Shaping a nanobody against coenzyme PQQ synthesis protein D

The surface this nanobody covered on coenzyme PQQ synthesis protein D, from Ignavibacteria, consisted of an exposed strand, a short loop and neighbouring helices. It offered backbone hydrogen bonds, aromatic rings and scattered charges. Every structure and every effect on binding described here was computed, not measured.

Target sequence: MFKKNKNLSEVNYLELTPIRNYNHIEEEKNKVSVLVPRFTNKFLVKYLVPRLKSPDIKVKLDKFGSAAWLKADGNKNVQLICDELLSEFGEEINPVVERVTKFYTQLYQYQFISFKELKERK

Starting nanobody: QVQLVESGGGLVQAGGSLTLSCVASGRTFSTYAMGWFRQAPGKEREFVAAISASGGSTNYADSVKGRFTISRDDAKNTVYLQMNSLKPEETAVYYCAATELLIISSQEELYEYWGQGTQVTVSS

Backbone model:
Amino acid sequence: MFKKNKNLSEVNYLELTPIRNYNHIEEEKNKVSVLVPRFTNKFLVKYLVPRLKSPDIKVKLDKFGSAAWLKADGNKNVQLICDELLSEFGEEINPVVERVTKFYTQLYQYQFISFKELKERK
Amino acid sequence: QVQLVESGGGLVQAGGSLTLSCVASGRTFSTYAMGWFRQAPGKEREFVAAISASGGSTNYADSVKGRFTISRDDAKNTVYLQMNSLKPEETAVYYCAATELLIISSQEELYEYWGQGTQVTVSS
């Protein structure tokens, strides 16, 4: 079961800098599967997970989602990522801002990514 | 915000073929990834196939690879599942599902909208 964050209706997503929270595998160019841990309880992780055939749920992304995932490295805001994706895929990815912003919003809600600007500072 | 209606189910003999259709109502069908899931009596719902919003990427359950083909026609707001060489164990209610996520995932929790399903019965 995937954990969810609250919706970020008050922010301009284009200015946010996404950063991945999970590992992934890339089988081919733009063929990414995100590796989501099945369990987060530290007891289950320590004693049960090593005995499982597969400790992670694999979430396959499409080619656009794969490219967007890979660009979520904490170094680029969403606007720059959209510009790069449009350059890479051309008209095929349009409407790129709508698609990518929605995708990152949902990834944030599922805790697949964080936004650098929204992290609490100590 | 999207309503999905499946059709094309029915009775077919083992080894036969059937094409399922799912018509989406609402705007922006072209931005939705689409999937097919099925639920046999007494079993949990399982993934069958998914197609990306662009139609350029697909994913199939191992049990149907080579026999089933998912496709889409954005002009008709329709996703299809061509099922060939059908087996009795593929008797189930088949559900169409949609998400705006850029996925071809088998994880049903990631699909936001669901149809009511269409019955497929494969007789031996």

Residues are numbered sequentially along each chain, without an antibody scheme. Initially, the binder's CDR3 loop paired its backbone with target K60 and D62, with CDR2 alongside. Each variant made substitutions in the best binder so far, called the parent.

1. The first variant combined S57D in CDR2 with L102G, S105D and E108L in CDR3. Binder L102 had rested against target F64, G65 and F103. The variant came out far behind in the prediction. Binder D57 gained a salt bridge to target K31, but G102 kept only its backbone hydrogen bond, suggesting that lost nonpolar packing outweighed the gain.

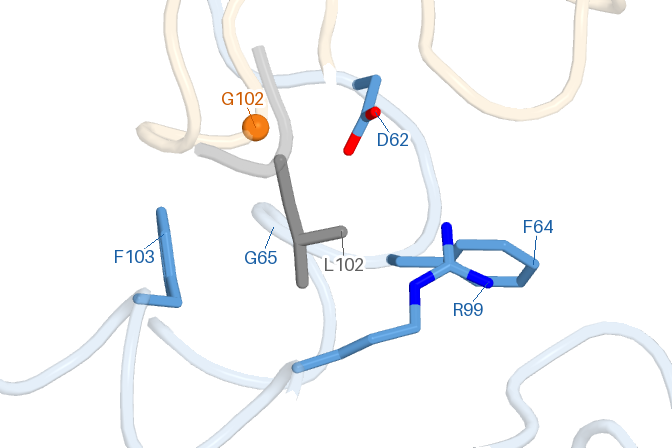
L102G near target D62, F64 and F103, with the old side chain gray, the new one orange and target residues blue. These views use one predicted model apiece and draw its polar contacts as dashes; the description keeps to bonds found in a majority of the models.

2. Next came S57E, L101N, I103E and E109M. Binder L101 had contacted target F103 and Q106, while I103 had grazed target V59 through D62. The set was expected to hurt badly. No reliable pose emerged, but removing two hydrophobic side chains and adding acids near target D62 may have contributed.

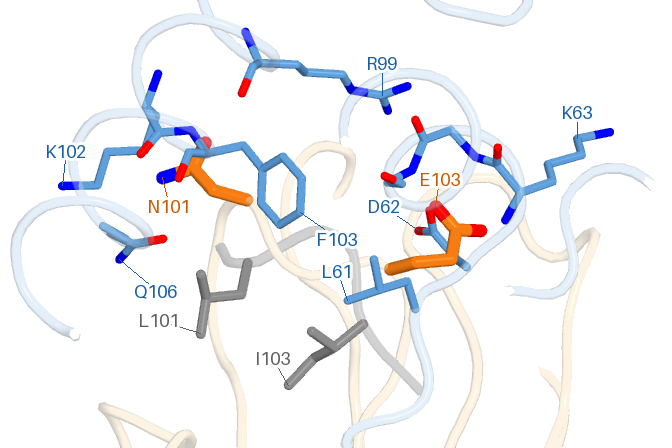
L101N and I103E overlaid on the parent's pose, near target D62, F103 and Q106.

3. L101M and L110F replaced two CDR3 leucines, the first touching target F103 and Q106, the second target F2, V59 and Y110. The pair came out ahead in the prediction and became the parent. Binder M101 now met target Q106 and Y110, while binder F110 lay against target V59, Y110 and F112. Longer reach and an added ring plausibly suited this aromatic patch, though neither was tested alone.

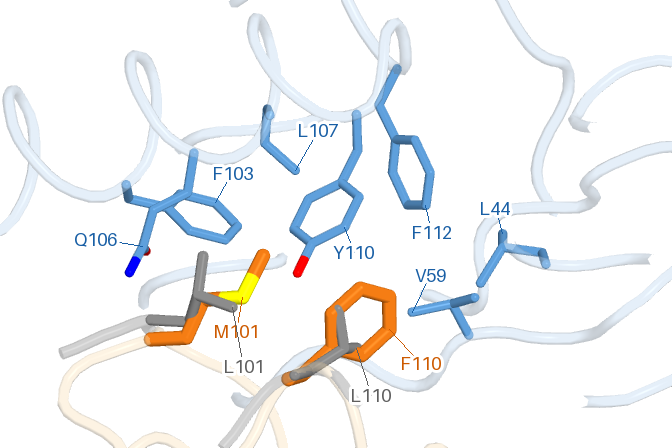
L101M and L110F among target V59, Q106, Y110 and F112.

4. S105R and E109L also changed CDR3. Binder S105 had skimmed target V59 and K60, and in this parent E109 lay against target F43 and L44. The prediction put the variant far behind. Its placement was uncertain, although repulsion between the arginine and target K60 was one possible cause.

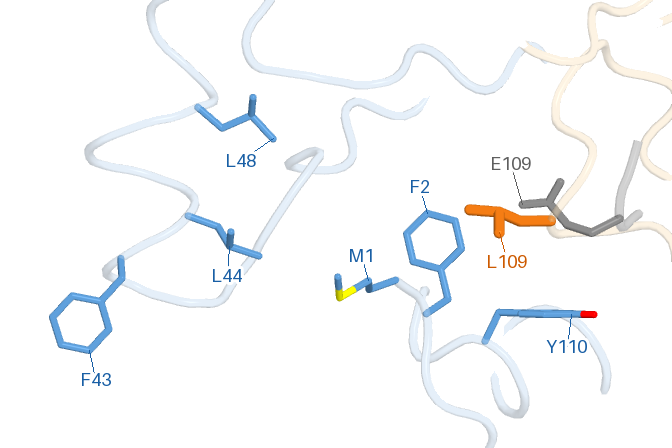
E109L beside target F43, L44 and Y110.

5. S52V, L102D, E109D and F110L arrived together. Binder S52 had touched target D62, and L102 had occupied the site between target F64 and F103. These substitutions were expected to hurt greatly. No dependable pose was found, but placing a carboxylate among aromatic rings and beside another acid was probably costly.

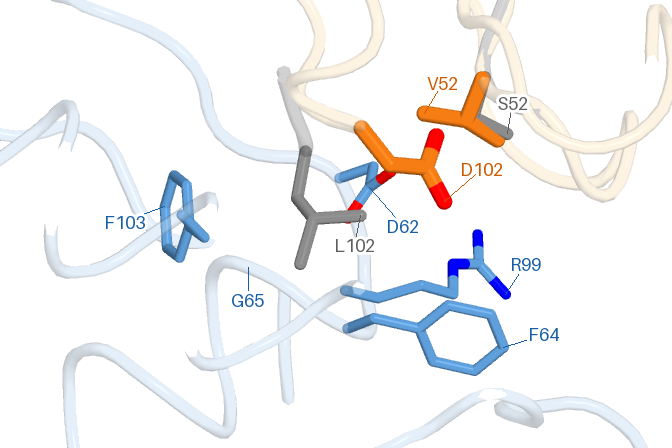
L102D and S52V overlaid on the parent's pose, near target D62, F64 and F103.

6. L102P was paired with F110L. The backbone of binder L102 had hydrogen-bonded to target D62, and the ring of binder F110 had reached target F112. This variant fell far behind in the prediction, with no settled pose. Proline lacks an amide hydrogen and restricts the backbone, so it may have disrupted the pairing.

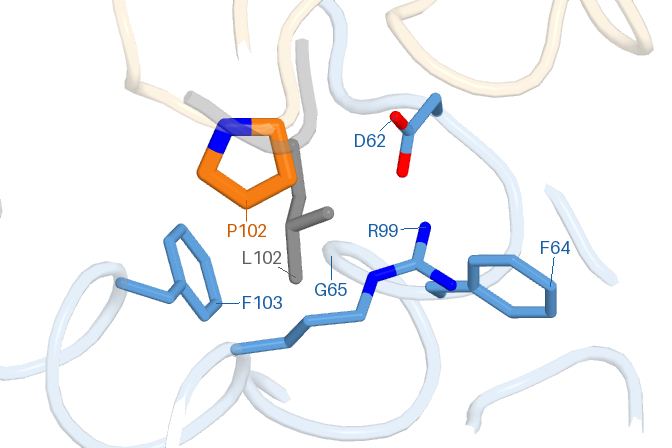
L102P near target D62, F64 and G65.

7. S52R and S54T in CDR2 accompanied L102H and F110I. Binder L102 and F110 had each rested on target aromatic rings, and S52 on target D62. The combination was expected to hurt severely. Its contacts could not be assigned, but a polar histidine and a smaller isoleucine may have weakened both hydrophobic patches.

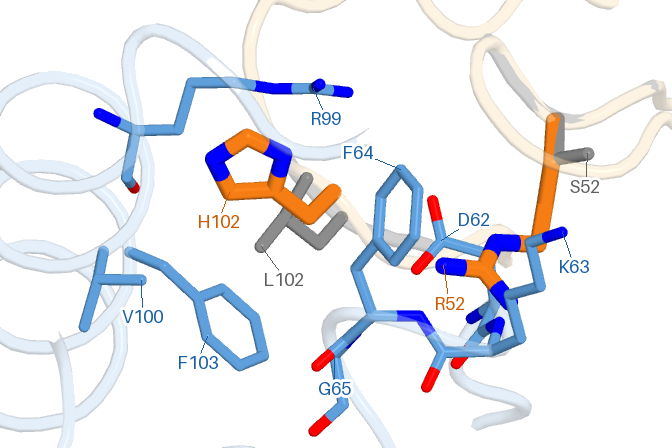
L102H and S52R overlaid on the parent's pose, near target D62, F64 and R99.

8. Another variant carried N59Y, E100R, L102R and E109M. Binder N59 had hydrogen-bonded to target K60, and binder E100 had formed a salt bridge with target K102. It landed far behind in the prediction and lacked a trustworthy pose. Two new arginines near target R99 and K102 could have turned attraction into repulsion.

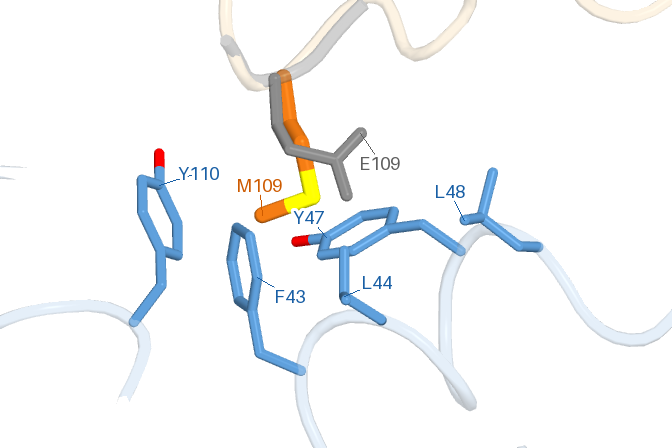
E109M overlaid on the parent's pose, near target F43, L44 and Y47.

9. L102F and I103L altered adjacent CDR3 residues. Binder L102 had touched target F64, G65 and F103, whereas I103 only brushed target K60 through D62. The pair was expected to help and was carried forward. Binder F102 kept the old contacts and added target R99 and V100, while binder L103 settled against target L61. Fuller nonpolar packing was the likely reason, with neither substitution isolated.

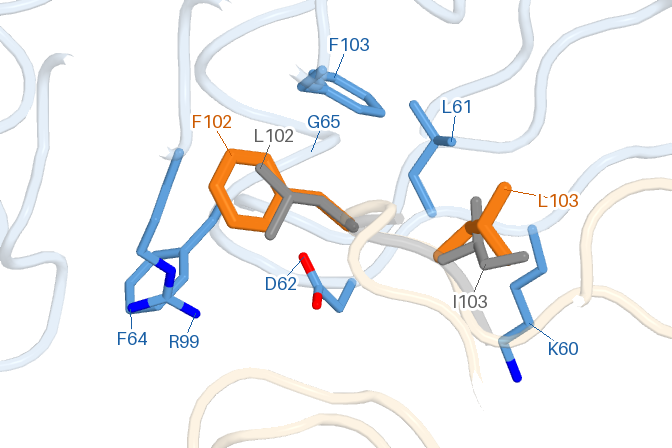
L102F and I103L among target L61, F64, R99 and F103.

10. T31N, A53L, S105I and F110I spanned all three CDRs. Binder T31 had contacted target R99, and binder F110 had met target F2, V59, Y110 and F112. The variant finished far behind in the prediction. Without a credible pose, loss of the aromatic ring remained just one candidate explanation.

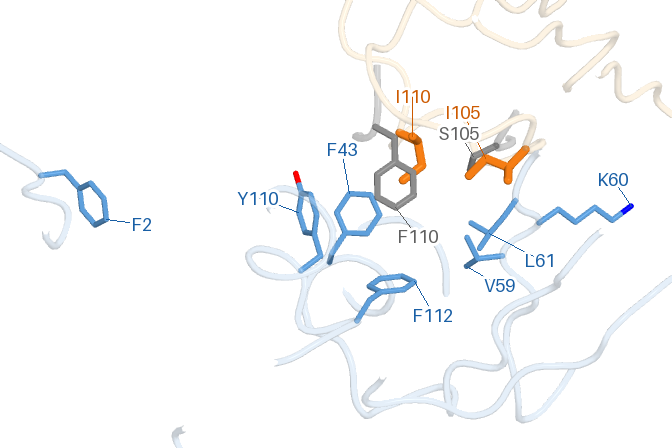
F110I and S105I near target V59, K60, Y110 and F112.

11. A53S, G56S and S57D changed CDR2 residues that had little target contact in this parent, while E112Y replaced a CDR3 glutamate bonded to target K102 and Q106. This set came out ahead in the prediction and became the parent. Binder S53 hydrogen-bonded to target R99. Binder D57 engaged target K31 and the K63 backbone, despite the nearby acid D62, and binder Y112 lay against target Q106 and Y110. Together, these contacts probably broadened the interface.

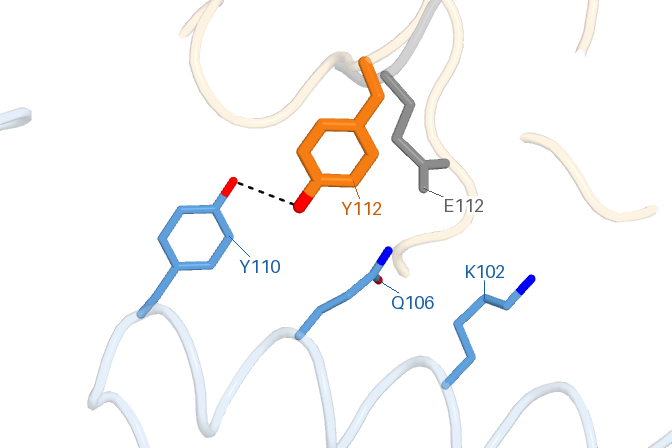
E112Y beside target K102, Q106 and Y110.

12. S53N and F110K replaced the serine bonded to target R99 and the ring lying on target V59, Y110 and F112. They were expected to hurt substantially. The pose was unresolved, but a charged lysine seemed a poor match for that largely nonpolar patch.

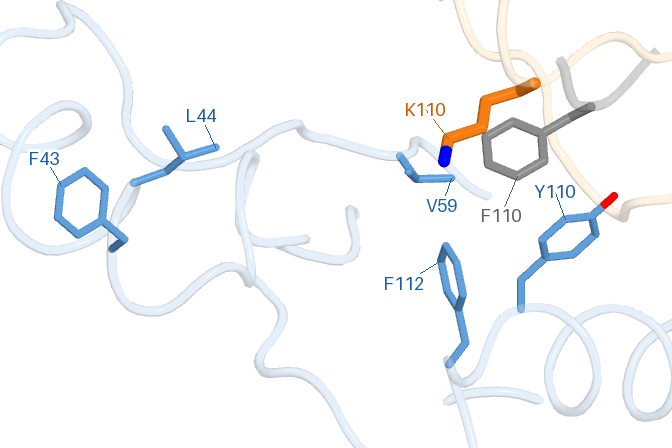
F110K near target V59, Y110 and F112.

13. T31I changed the CDR1 contact with target R99, and Y112E removed the tyrosine touching target Q106 and Y110. The prediction was about level, so the parent stayed. Binder I31 still touched target R99, and E112 hydrogen-bonded to target Q106, suggesting that the tyrosine was dispensable.

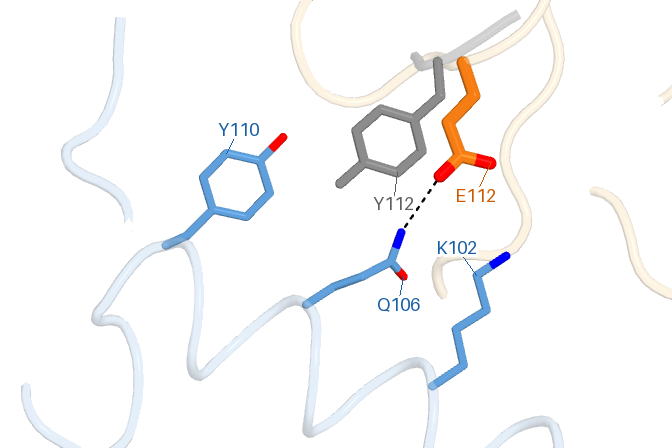
Y112E with target K102, Q106 and Y110.

14. T31Q, S53Y, F102H and S105E followed. Binder T31, S53 and F102 had all contacted target R99, with the phenylalanine also reaching target V100. The variant came out far behind in the prediction. Binder H102 kept most contacts and added a hydrogen bond to target D62, but lost target V100, while binder Y53 pressed against target D62, F64 and R99. Burying a polar ring, or crowding beside it, may have cost more than new bonds returned.

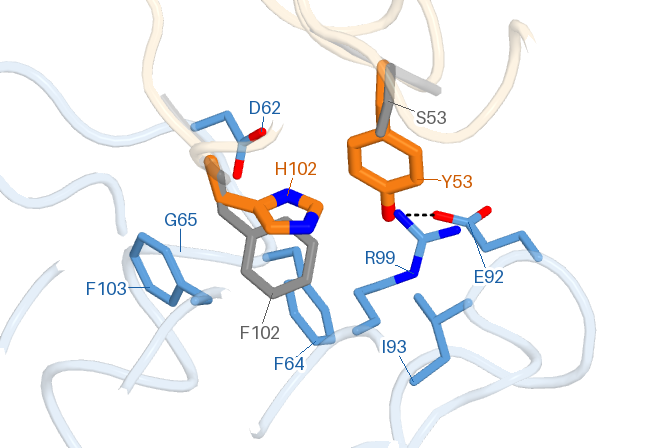
F102H and S53Y among target D62, F64, E92 and R99.

15. S56D came with Y112E. Binder S56 had only grazed target K63, and Y112 had rested on target Q106 and Y110. The pair was expected to make little difference and was not kept. Binder D56 and E112 formed salt bridges with target K63 and K102, respectively. Lost tyrosine packing and repulsion from target E92 perhaps offset them.

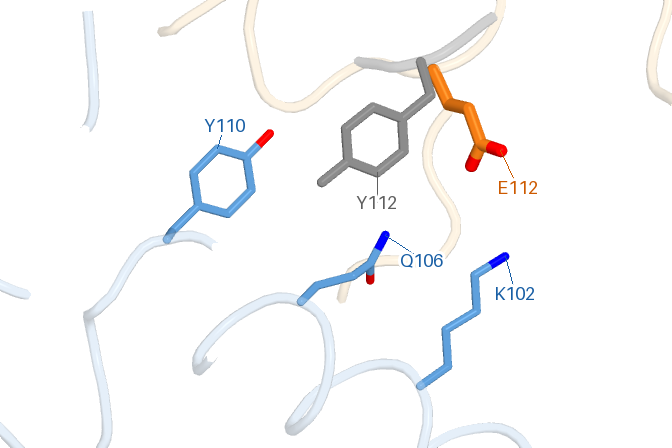
Y112E near target K102, Q106 and Y110.

16. S105D and F110W replaced a serine skimming the target strand and the phenylalanine against target V59, Y110 and F112. The variant roughly tied in the prediction, leaving the parent in place. Binder W110 touched the same residues, and D105 bonded to the backbone of target K60. The larger ring appeared tolerable, although binder M101 lost contact with target Y110.

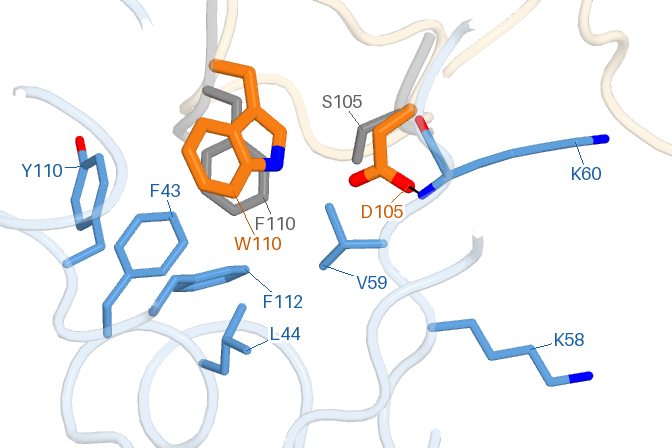
F110W and S105D near target V59, K60, Y110 and F112.

17. F102Y and F110W enlarged two binder rings, the first between target F64 and F103, the second beside target Y110. The variant came out behind in the prediction. Both rings kept their partners, so their contacts did not explain the drop. Because tryptophan had been tolerated alongside S105D, the tyrosine hydroxyl in a mostly nonpolar site was the likelier cause.

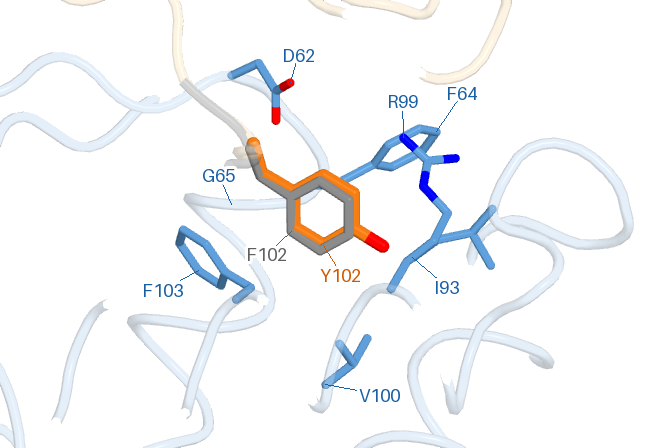
F102Y among target F64, I93, V100 and F103.

The best design was variant 11, which came out far ahead of the starting nanobody in the prediction. It carried A53S, G56S, S57D, L101M, L102F, I103L, L110F and E112Y.

Final nanobody: QVQLVESGGGLVQAGGSLTLSCVASGRTFSTYAMGWFRQAPGKEREFVAAISSSGSDTNYADSVKGRFTISRDDAKNTVYLQMNSLKPEETAVYYCAATEMFLISSQEEFYYYWGQGTQVTVSS

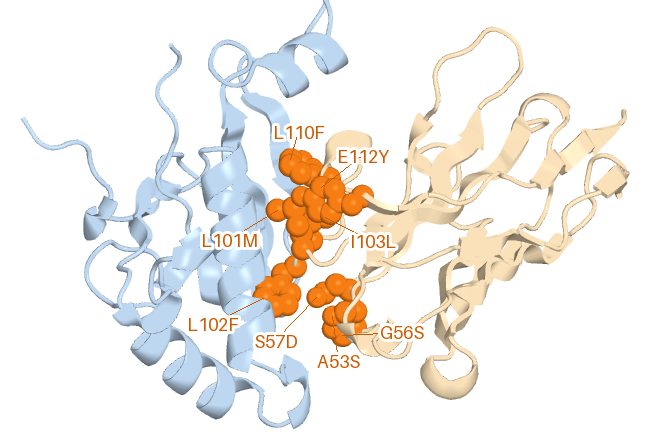
The final complex, with the target pale blue, the binder pale orange and side chains that differ from the start as orange spheres.

The predictions favored a CDR3 that paired its backbone with target K60 and D62, through binder positions 104 and 102, and covered two hydrophobic patches. Binder position 102 did best with a large nonpolar side chain, phenylalanine, accompanied by leucine at 103. Binder position 110 suited phenylalanine or tryptophan against target V59, Y110 and F112, with binder M101 nearby.

Around that core, the favored design placed binder D57 and E100 opposite target K31 and K102, and a small polar S53 beside target R99. Binder positions 31, 56 and 112 appeared more forgiving, and extra salt bridges did not guarantee a predicted gain.

The predictions argued against glycine, proline, and polar or charged side chains at binder position 102, and against trading the ring at 110 for an aliphatic or charged residue. Those substitutions always came with others, so the repeated patterns were stronger evidence than any single variant.